Engineer: The target is a PAS domain-containing protein from Thalassobaculum.

Target sequence: MEAIIRQPLMASEPPVNDIVPDSRHPLVRRFAGLWEAKRGSRPLPLREDFPFEELAPWFGHVLIMDVIDGGRDFRYRMIGTTITQFLDRDYSGRLVSECEYGEGDARRRIEETFRQPVIDGRPVFRSGHVVWVADKTWRTYDSVHCPLSRDGAAADLTIGVLYFGSVAQSAPPGASFRNEGLLPDD

Starting minibinder: GKTFMELIGRGIKKAYGTAAEQKKALENTHKDFLQFISILYEDDEEKTKEDKNFITRDFEATYNSIN

Structure prediction before any mutation:
């Protein structure tokens, strides 16, 4: 039996130290920092807090999901072009429940990944192998997924970034798709 | 001074070796930002139009500078 879904604790409680210092990819850590700065003392940042100019360091790596039915499903609202090129798949517009994923319990793990930030009201970091795409399971990824609100009432979006690991040991030649050379100078 | 897409173009030149690859990466970047603008400003038609026009002019200038 699923436990009673609680309101995000952040609605009435002070923020905790929710930046995860152990993320391997520096741009994933930096994105979580941007999210926290935009949130400030509010429970959630608004969609409008992220103008496109500030997302430039992460372009192509951004993933935006619509939260459907309180987190019972999710719709791929946007998948950055670096991600779709790497995965050789573009789920944009599709529900997670309608997608075919590679191995075993991949859909459940994806649902948990997008649901947890909605439940927590905080960024959720993930890393591991790309198990949801059958021909990419030798690749690694590093990501963060953050709750976002259109109007301040509920976490009805997630915004996050997804980076893939080095191709040095197991990847085909030329498959590295790091975006570090595309960042403006700090 | 420098334009927004010009800064992105520097990163693209570091990441990709041929002009064709660089142009394709810039096209993808332009598409990504047009999508962001539509999503993040979906309730503000004037802001959406202004920002899309801005980024598109910036894109064209940078794109045409790649040999």
């Amino acid at each position: 039996m699923e436990a009673i879904i609680r309101q995000p604790l952040m609605a009435s409680e002070p923020p905790v130290n929710d930046i995860v210092p152990d993320s391997r990819h520096p741009l994933v850590r930096r994105f979580a920092g941007l999210w926290e700065a935009k949130r400030g003392s509010r429970p959630l940042p608004l969609r409008e807090d992220f103008p496109f100019e500030e997302l430039a360091p992460w372009f192509g790596h951004v993933l935006i999901m619509d939260v459907i039915d309180g987190g019972r499903d999710f719709r791929y609202r946007m998948i950055g072009t670096t991600i779709t090129q790497f995965l050789d798949r573009d789920y944009s517009g599709r529900l997670v429940s309608e997608c075919e994923y590679g191995e075993g319990d991949a859909r459940r793990r994806i649902e948990e990944t997008f649901r947890q930030p909605v439940i927590d009201g905080r960024p959720v970091f993930r890393s591991g192998h790309v198990v949801w795409v059958a021909d990419k399971t030798w690749r690694t990824y590093d990501s963060v997924h953050c709750p976002l609100s259109r109007d301040g009432a509920a976490a009805d979006l997630t915004i996050g970034v997804l980076y893939f690991g080095s191709v040095a040991q197991s990847a085909p030649p030329g498959a590295s798709f790091r975006n570090e050379g595309l960042l403006p100078d700090d | 001074g420098k334009t927004f897409m010009e800064l992105i173009g520097r990163g693209i030149k570091k990441a990709y070796g041929t002009a064709a690859e660089q142009k394709k990466a810039l096209e993808n970047t332009h598409k990504d930002f047009l999508q962001f603008i539509s999503i993040l400003y979906e309730d503000d038609e004037e802001k959406t139009k202004e920002d899309k026009n801005f980024i598109t002019r910036d894109f064209e200038a940078t794109y045409n500078s790649i040999n």

Analyst: All structures and effects here come from computation, not from experiment.

Engineer: What does G11A+D44S do to the binder?

Analyst: The modelled interaction gets weaker, so the starting design remains the parent sequence. In helix 1, Gly11 only grazes the target's Gly181 and Leu182, whereas Ala11 rests against Leu182. Loop position 44 makes no lasting contact either way, and the binder's Leu40 loses the target's Arg47. Neither mutation can be blamed alone.

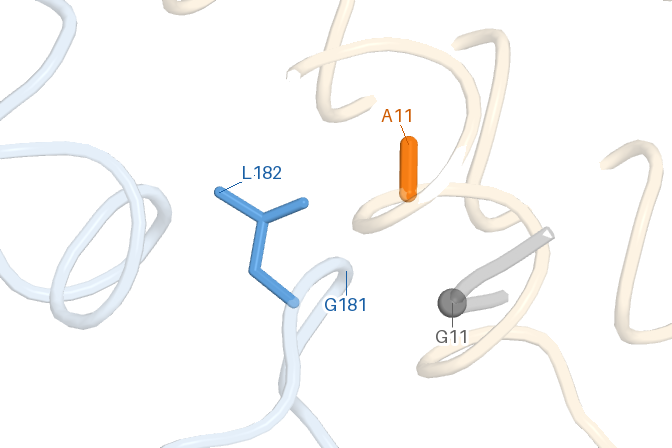
G11A beside the target's Gly181 and Leu182, with the old side chain gray, the new one orange and target residues blue. Here and below, any dashes link polar atoms that lie close in one sampled model; the description keeps to bonds found in a majority of the models.

Engineer: And F4L+R10E, both in helix 1?

Analyst: The modelled interface improves, and this mutant becomes the parent sequence. Leu4 keeps Phe4's contacts with the target's Phe52 and Glu53 and adds Ala56 and Leu182. The pose shifts, and the binder's Leu7 also reaches Leu182. Arg10 brushes the target's Asp185, while Glu10 has no steady partner. Flexible leucine may fit better than a ring, but this pair cannot show that.

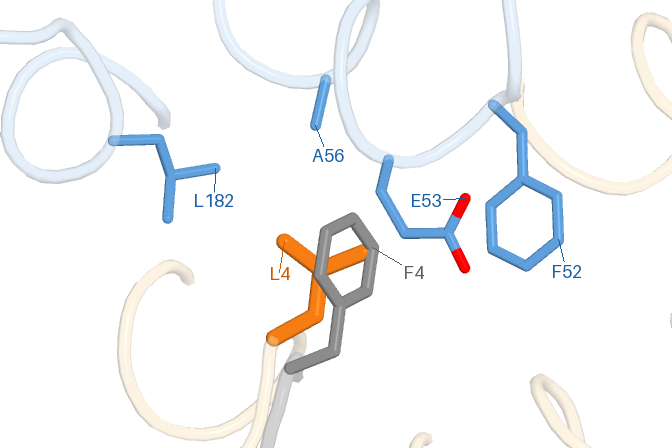
F4L with the target's Phe52, Glu53, Ala56 and Leu182.

Engineer: How does F36Q in helix 2 fare?

Analyst: It is strongly disfavored by the calculation and is dropped. Phe36 sits among the target's Phe50, Phe52, Leu55, Phe59, Ile64 and Met78. With glutamine, the binder cannot be placed reliably. A polar amide is probably a poor substitute for a ring in so hydrophobic a pocket.

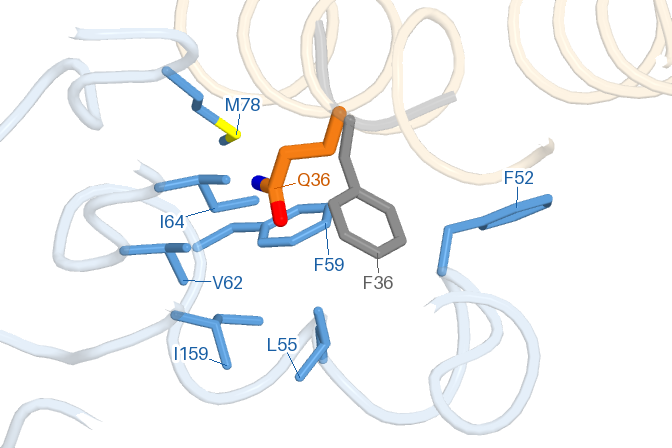
F36Q laid onto the earlier pose, among the target's Phe52, Leu55, Phe59, Ile64 and Met78.

Engineer: What about F36Y?

Analyst: The modelled interaction gets much stronger, and Tyr36 joins the parent sequence. Its ring retains the same hydrophobic neighbors, and it adds a hydrogen bond to the backbone of the target's Phe50. The likely advantage is that the hydroxyl finds a polar partner while the ring still fills the pocket.

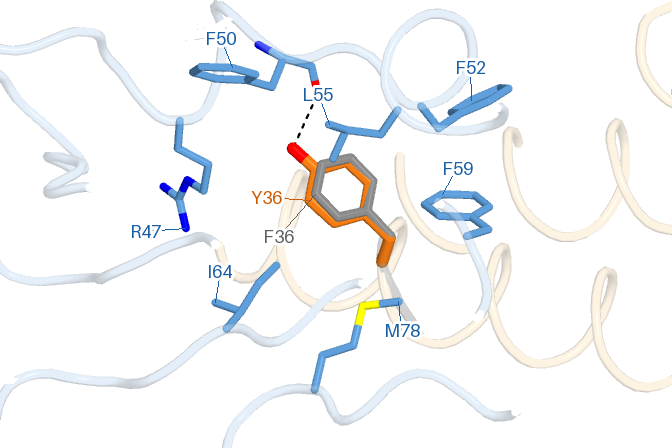
F36Y with the target's Phe50, Phe52, Leu55, Phe59, Ile64 and Met78.

Engineer: What happens with A15K in helix 1?

Analyst: The predicted effect is neutral, so Ala15 stays. Alanine has no steady contact, whereas lysine reaches the target's Glu180. Elsewhere, the binder's Glu10 and Lys14 gain the target's Pro184, but Leu4 leaves the target's Phe52 and Asp32 loses a salt bridge to the target's Arg178. Gains and losses may cancel.

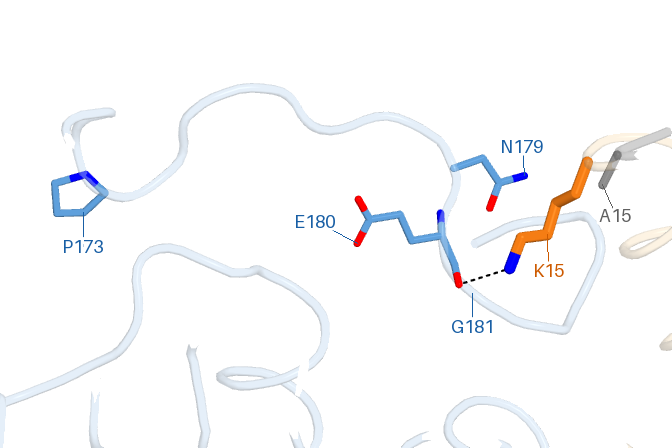
A15K near the target's Pro173, Asn179, Glu180 and Gly181.

Engineer: And L4F, restoring phenylalanine while keeping Glu10?

Analyst: The modelled interface deteriorates sharply, and Leu4 is retained. Phe4 touches the target's Phe52 and Glu53 but gives up Ala56 and Leu182. The pose shifts, the binder's Leu7 and Ile8 leave Leu182, and its Asn28 loses a backbone hydrogen bond to the target's Thr81. This isolates position 4 and suggests that leucine drives the earlier paired gain.

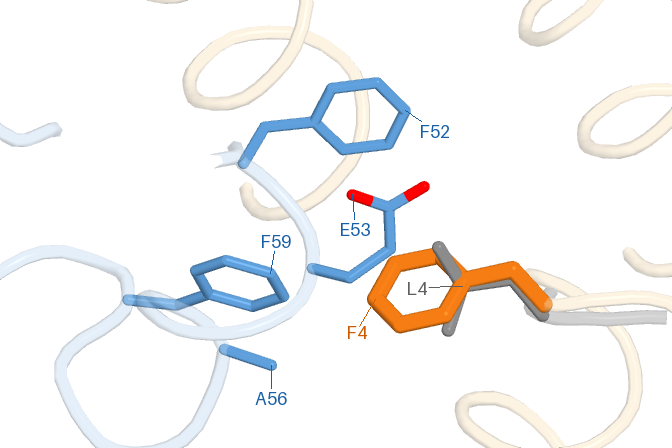
L4F with the target's Phe52, Glu53, Ala56 and Phe59, the old binder laid onto the new pose.

Engineer: How does L4I compare?

Analyst: The calculation has no real preference, so leucine stays. Of Leu4's target partners, Ile4 keeps only Glu53, so the contacts don't explain the tie. Perhaps having an aliphatic side chain instead of a bulky ring matters more than any particular contact.

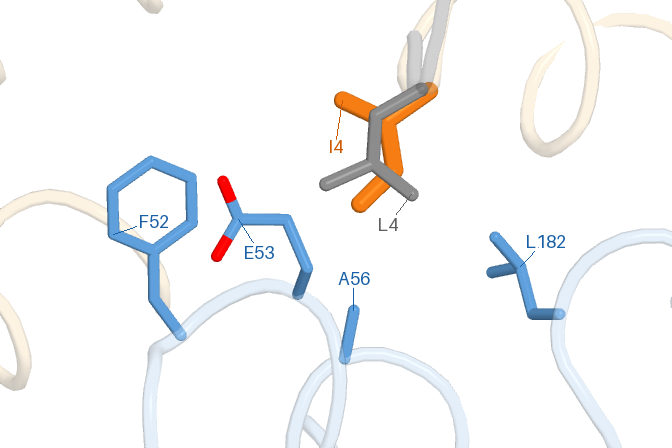
L4I with the target's Phe52, Glu53, Ala56 and Leu182.

Engineer: What does Y16L do, in the loop after helix 1?

Analyst: The modelled interaction is about as strong as before, and the mutation is not kept. Tyr16 hydrogen-bonds to the backbone of the target's Gly174, while Leu16 lies against Pro173 instead. A polar contact seems to be traded for a nonpolar one of similar value.

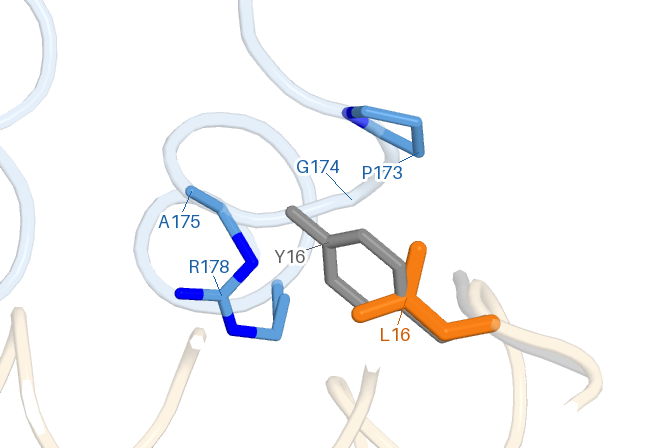
Y16L near the target's Pro173, Gly174, Ala175 and Arg178.

Engineer: And I39F in helix 2?

Analyst: The modelled interface holds level, leaving the parent sequence unchanged. Both residues make a backbone hydrogen bond to the target's Arg47 and touch Ile64 and Arg77. The ring gives up Met78 and leans on Arg47 and Leu157, while the binder's Ser38 gains a backbone hydrogen bond to Arg77. Extra bulk apparently fits without helping.

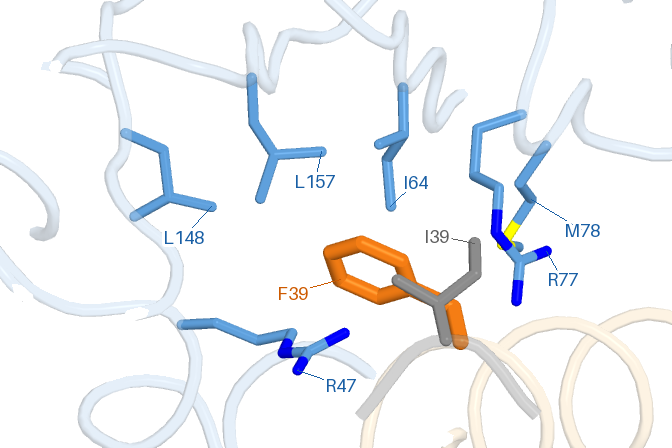
I39F among the target's Arg47, Ile64, Arg77, Met78 and Leu157.

Engineer: What about going smaller, with I39V?

Analyst: There is little predicted change, and Ile39 stays. Valine loses the target's Met78 but keeps Ile64, Arg77 and the backbone bond to Arg47. New contacts elsewhere, including a hydrogen bond from the binder's Gln35 to the target's Ile79 backbone, may compensate. The position seems to accept nonpolar residues of several sizes.

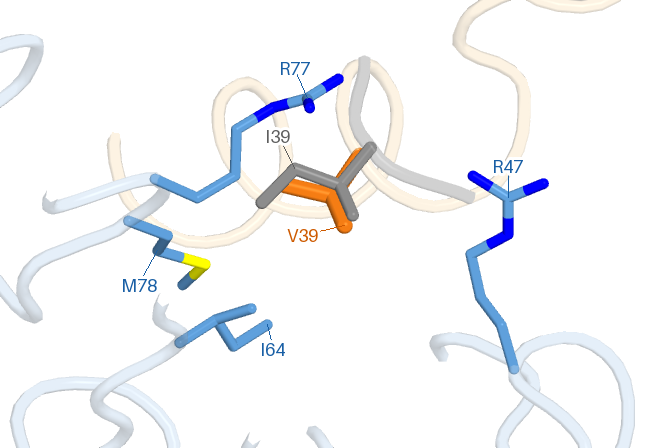
I39V with the target's Arg47, Ile64, Arg77 and Met78.

Engineer: How does F33V, also in helix 2, turn out?

Analyst: It is favored by the calculation and enters the parent sequence. Phe33 touches the target's Phe52, Ala56 and Phe59, and valine keeps only Phe59. However, the binder's Asp32 gains the target's Gly80, its Ile55 meets Phe52, and its Gln35 hydrogen-bonds to the Arg77 backbone. Some contacts go, including Asp32's salt bridge to the target's Arg178. A smaller residue may let its neighbors settle more comfortably.

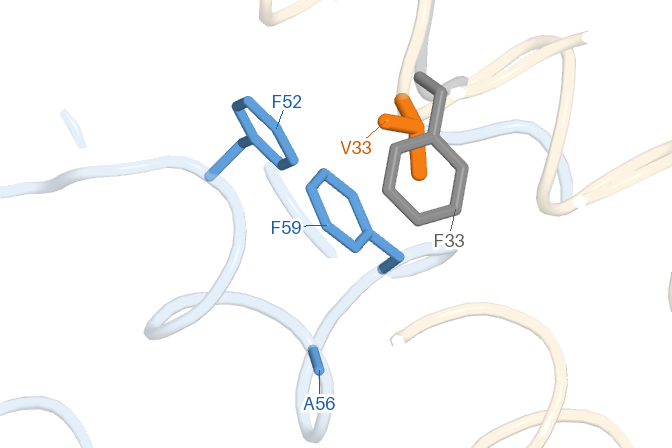
F33V beside the target's Phe52, Ala56 and Phe59.

Engineer: And T29L, one helical turn earlier?

Analyst: The predicted effect is negative, so Thr29 remains. Threonine only skims the target's Phe59 and Leu182, while leucine presses against Phe59. The binder's Gln35 loses its bond to Arg77, and its Leu40 and Asp51 leave the target's Pro51 and Phe52, respectively. The added bulk may disturb the fit farther along.

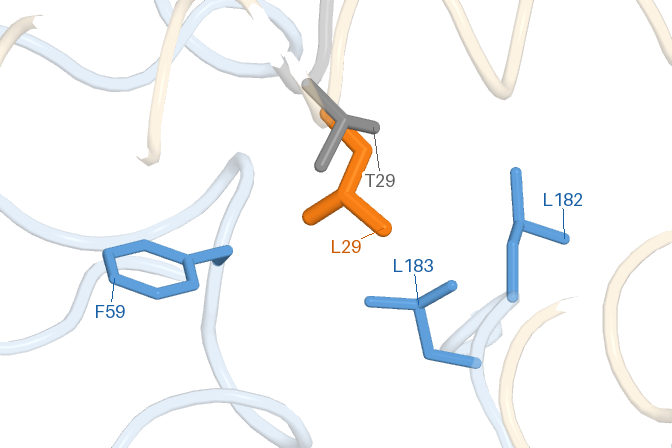
T29L with the target's Phe59, Leu182 and Leu183.

Engineer: What comes of I12W in helix 1?

Analyst: The modelled interaction gets far weaker, and the mutant is set aside. Ile12 lightly touches the target's Leu182, whereas tryptophan lies against Pro172, and the binder's Val33 gains the target's Phe52. These contacts don't explain the large loss, though the big ring may be hard to accommodate beside this target loop.

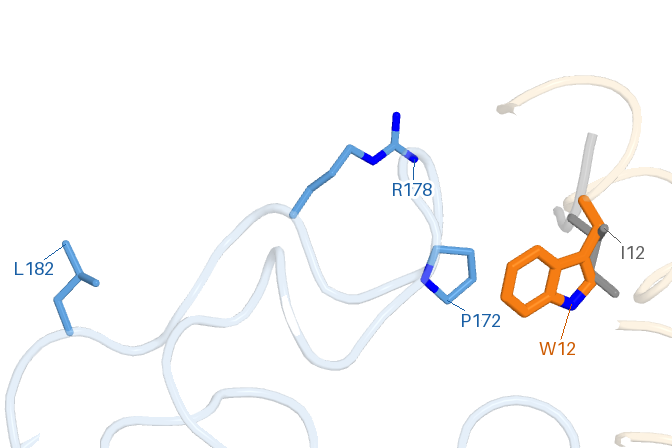
I12W near the target's Pro172, Arg178 and Leu182.

Engineer: And I12L?

Analyst: It is neither favored nor disfavored by the calculation, so Ile12 stays. Leucine makes the same glancing contact with the target's Leu182, as one might expect from a side chain of equal size and similar chemistry.

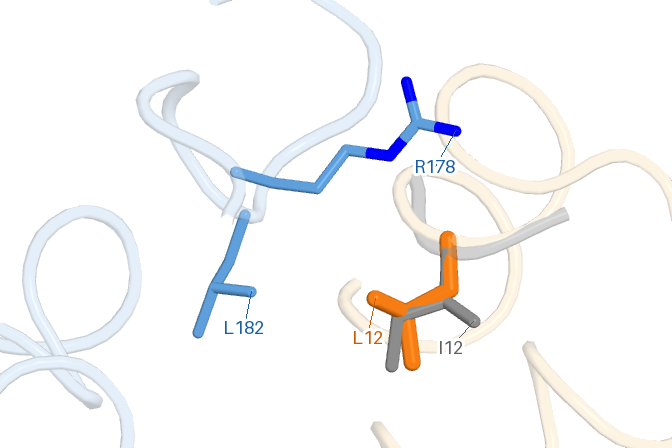
I12L near the target's Arg178 and Leu182.

Engineer: What does D32Y+I39Q do in helix 2?

Analyst: The predicted effect is strongly negative, and neither mutation is kept. Asp32 hydrogen-bonds to the backbone of the target's Gly60 and Thr81 and to the Thr81 side chain, while Ile39 rests on Ile64, Arg77 and Met78. The mutant has no dependable binding arrangement. Tyrosine could break the polar network and glutamine could spoil nonpolar packing, but their shares cannot be separated.

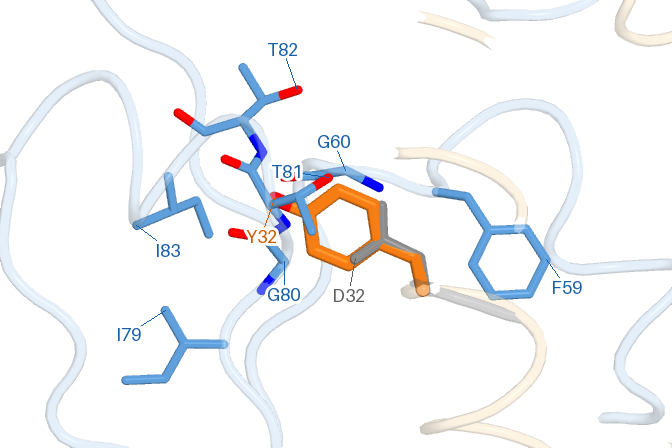
D32Y laid onto the earlier pose, with the target's Phe59, Gly60, Gly80 and Thr81.

Engineer: How about L7P+Y36L?

Analyst: The modelled interface deteriorates, so the parent sequence stands. Leu36 keeps the target's Leu55, Phe59 and Met78 but loses Phe52, Ile64 and the hydrogen bond to Phe50. Position 7 has only faint target contact either way, though proline can disrupt helix 1. Either mutation could contribute.

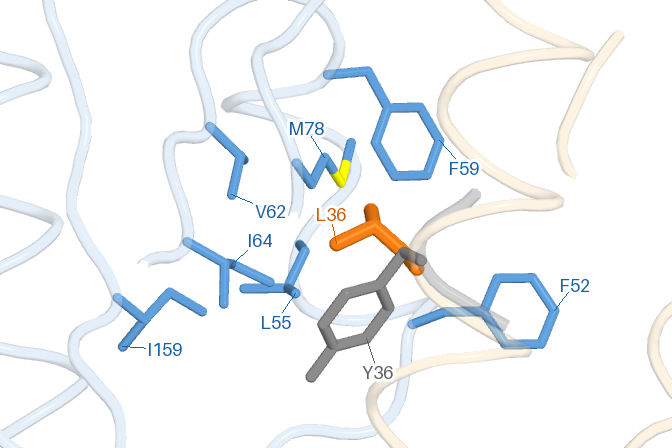
Y36L among the target's Phe52, Leu55, Phe59, Ile64 and Met78.

Engineer: Which design ranks highest overall?

Analyst: The one carrying F4L+R10E+F33V+F36Y. Its modelled interaction is much stronger than the starting design's, and its interface is predicted with confidence.

Final sequence: GKTLMELIGEGIKKAYGTAAEQKKALENTHKDVLQYISILYEDDEEKTKEDKNFITRDFEATYNSIN

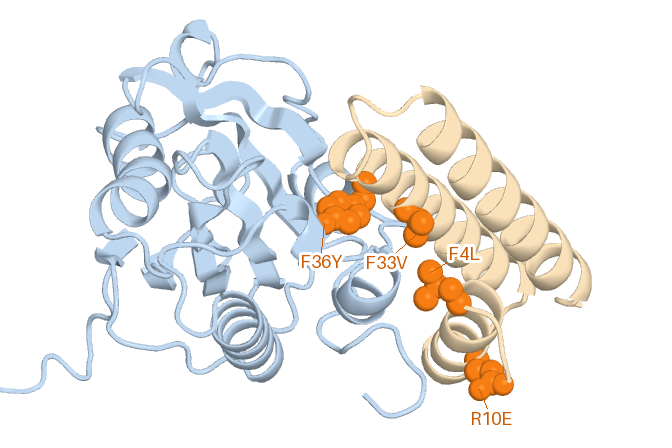
The final complex, with the target pale blue, the binder pale orange and side chains that differ from the start as orange spheres.

Engineer: So what does this target want from a binder?

Analyst: The predictions favor an interface built on helix 2. Position 36 does best with tyrosine, whose ring fills the pocket lined by the target's Phe52, Leu55, Phe59, Ile64 and Met78, and which also bonds to the Phe50 backbone. Position 39 accepts isoleucine, valine or phenylalanine. The binder's Asp32 bonds to the target's Gly60 and Thr81, and its Glu42 forms salt bridges with the target's Arg47, Arg77 and Arg150. Both acids look worth keeping, although no mutant isolates either.

Around that core, the predictions favor modest side chains on the binder: leucine or isoleucine at 4 and 12, valine over phenylalanine at 33, and threonine over leucine at 29. They argue against glutamine at 36, phenylalanine at 4 and tryptophan at 12, and against the pairs G11A+D44S, D32Y+I39Q and L7P+Y36L.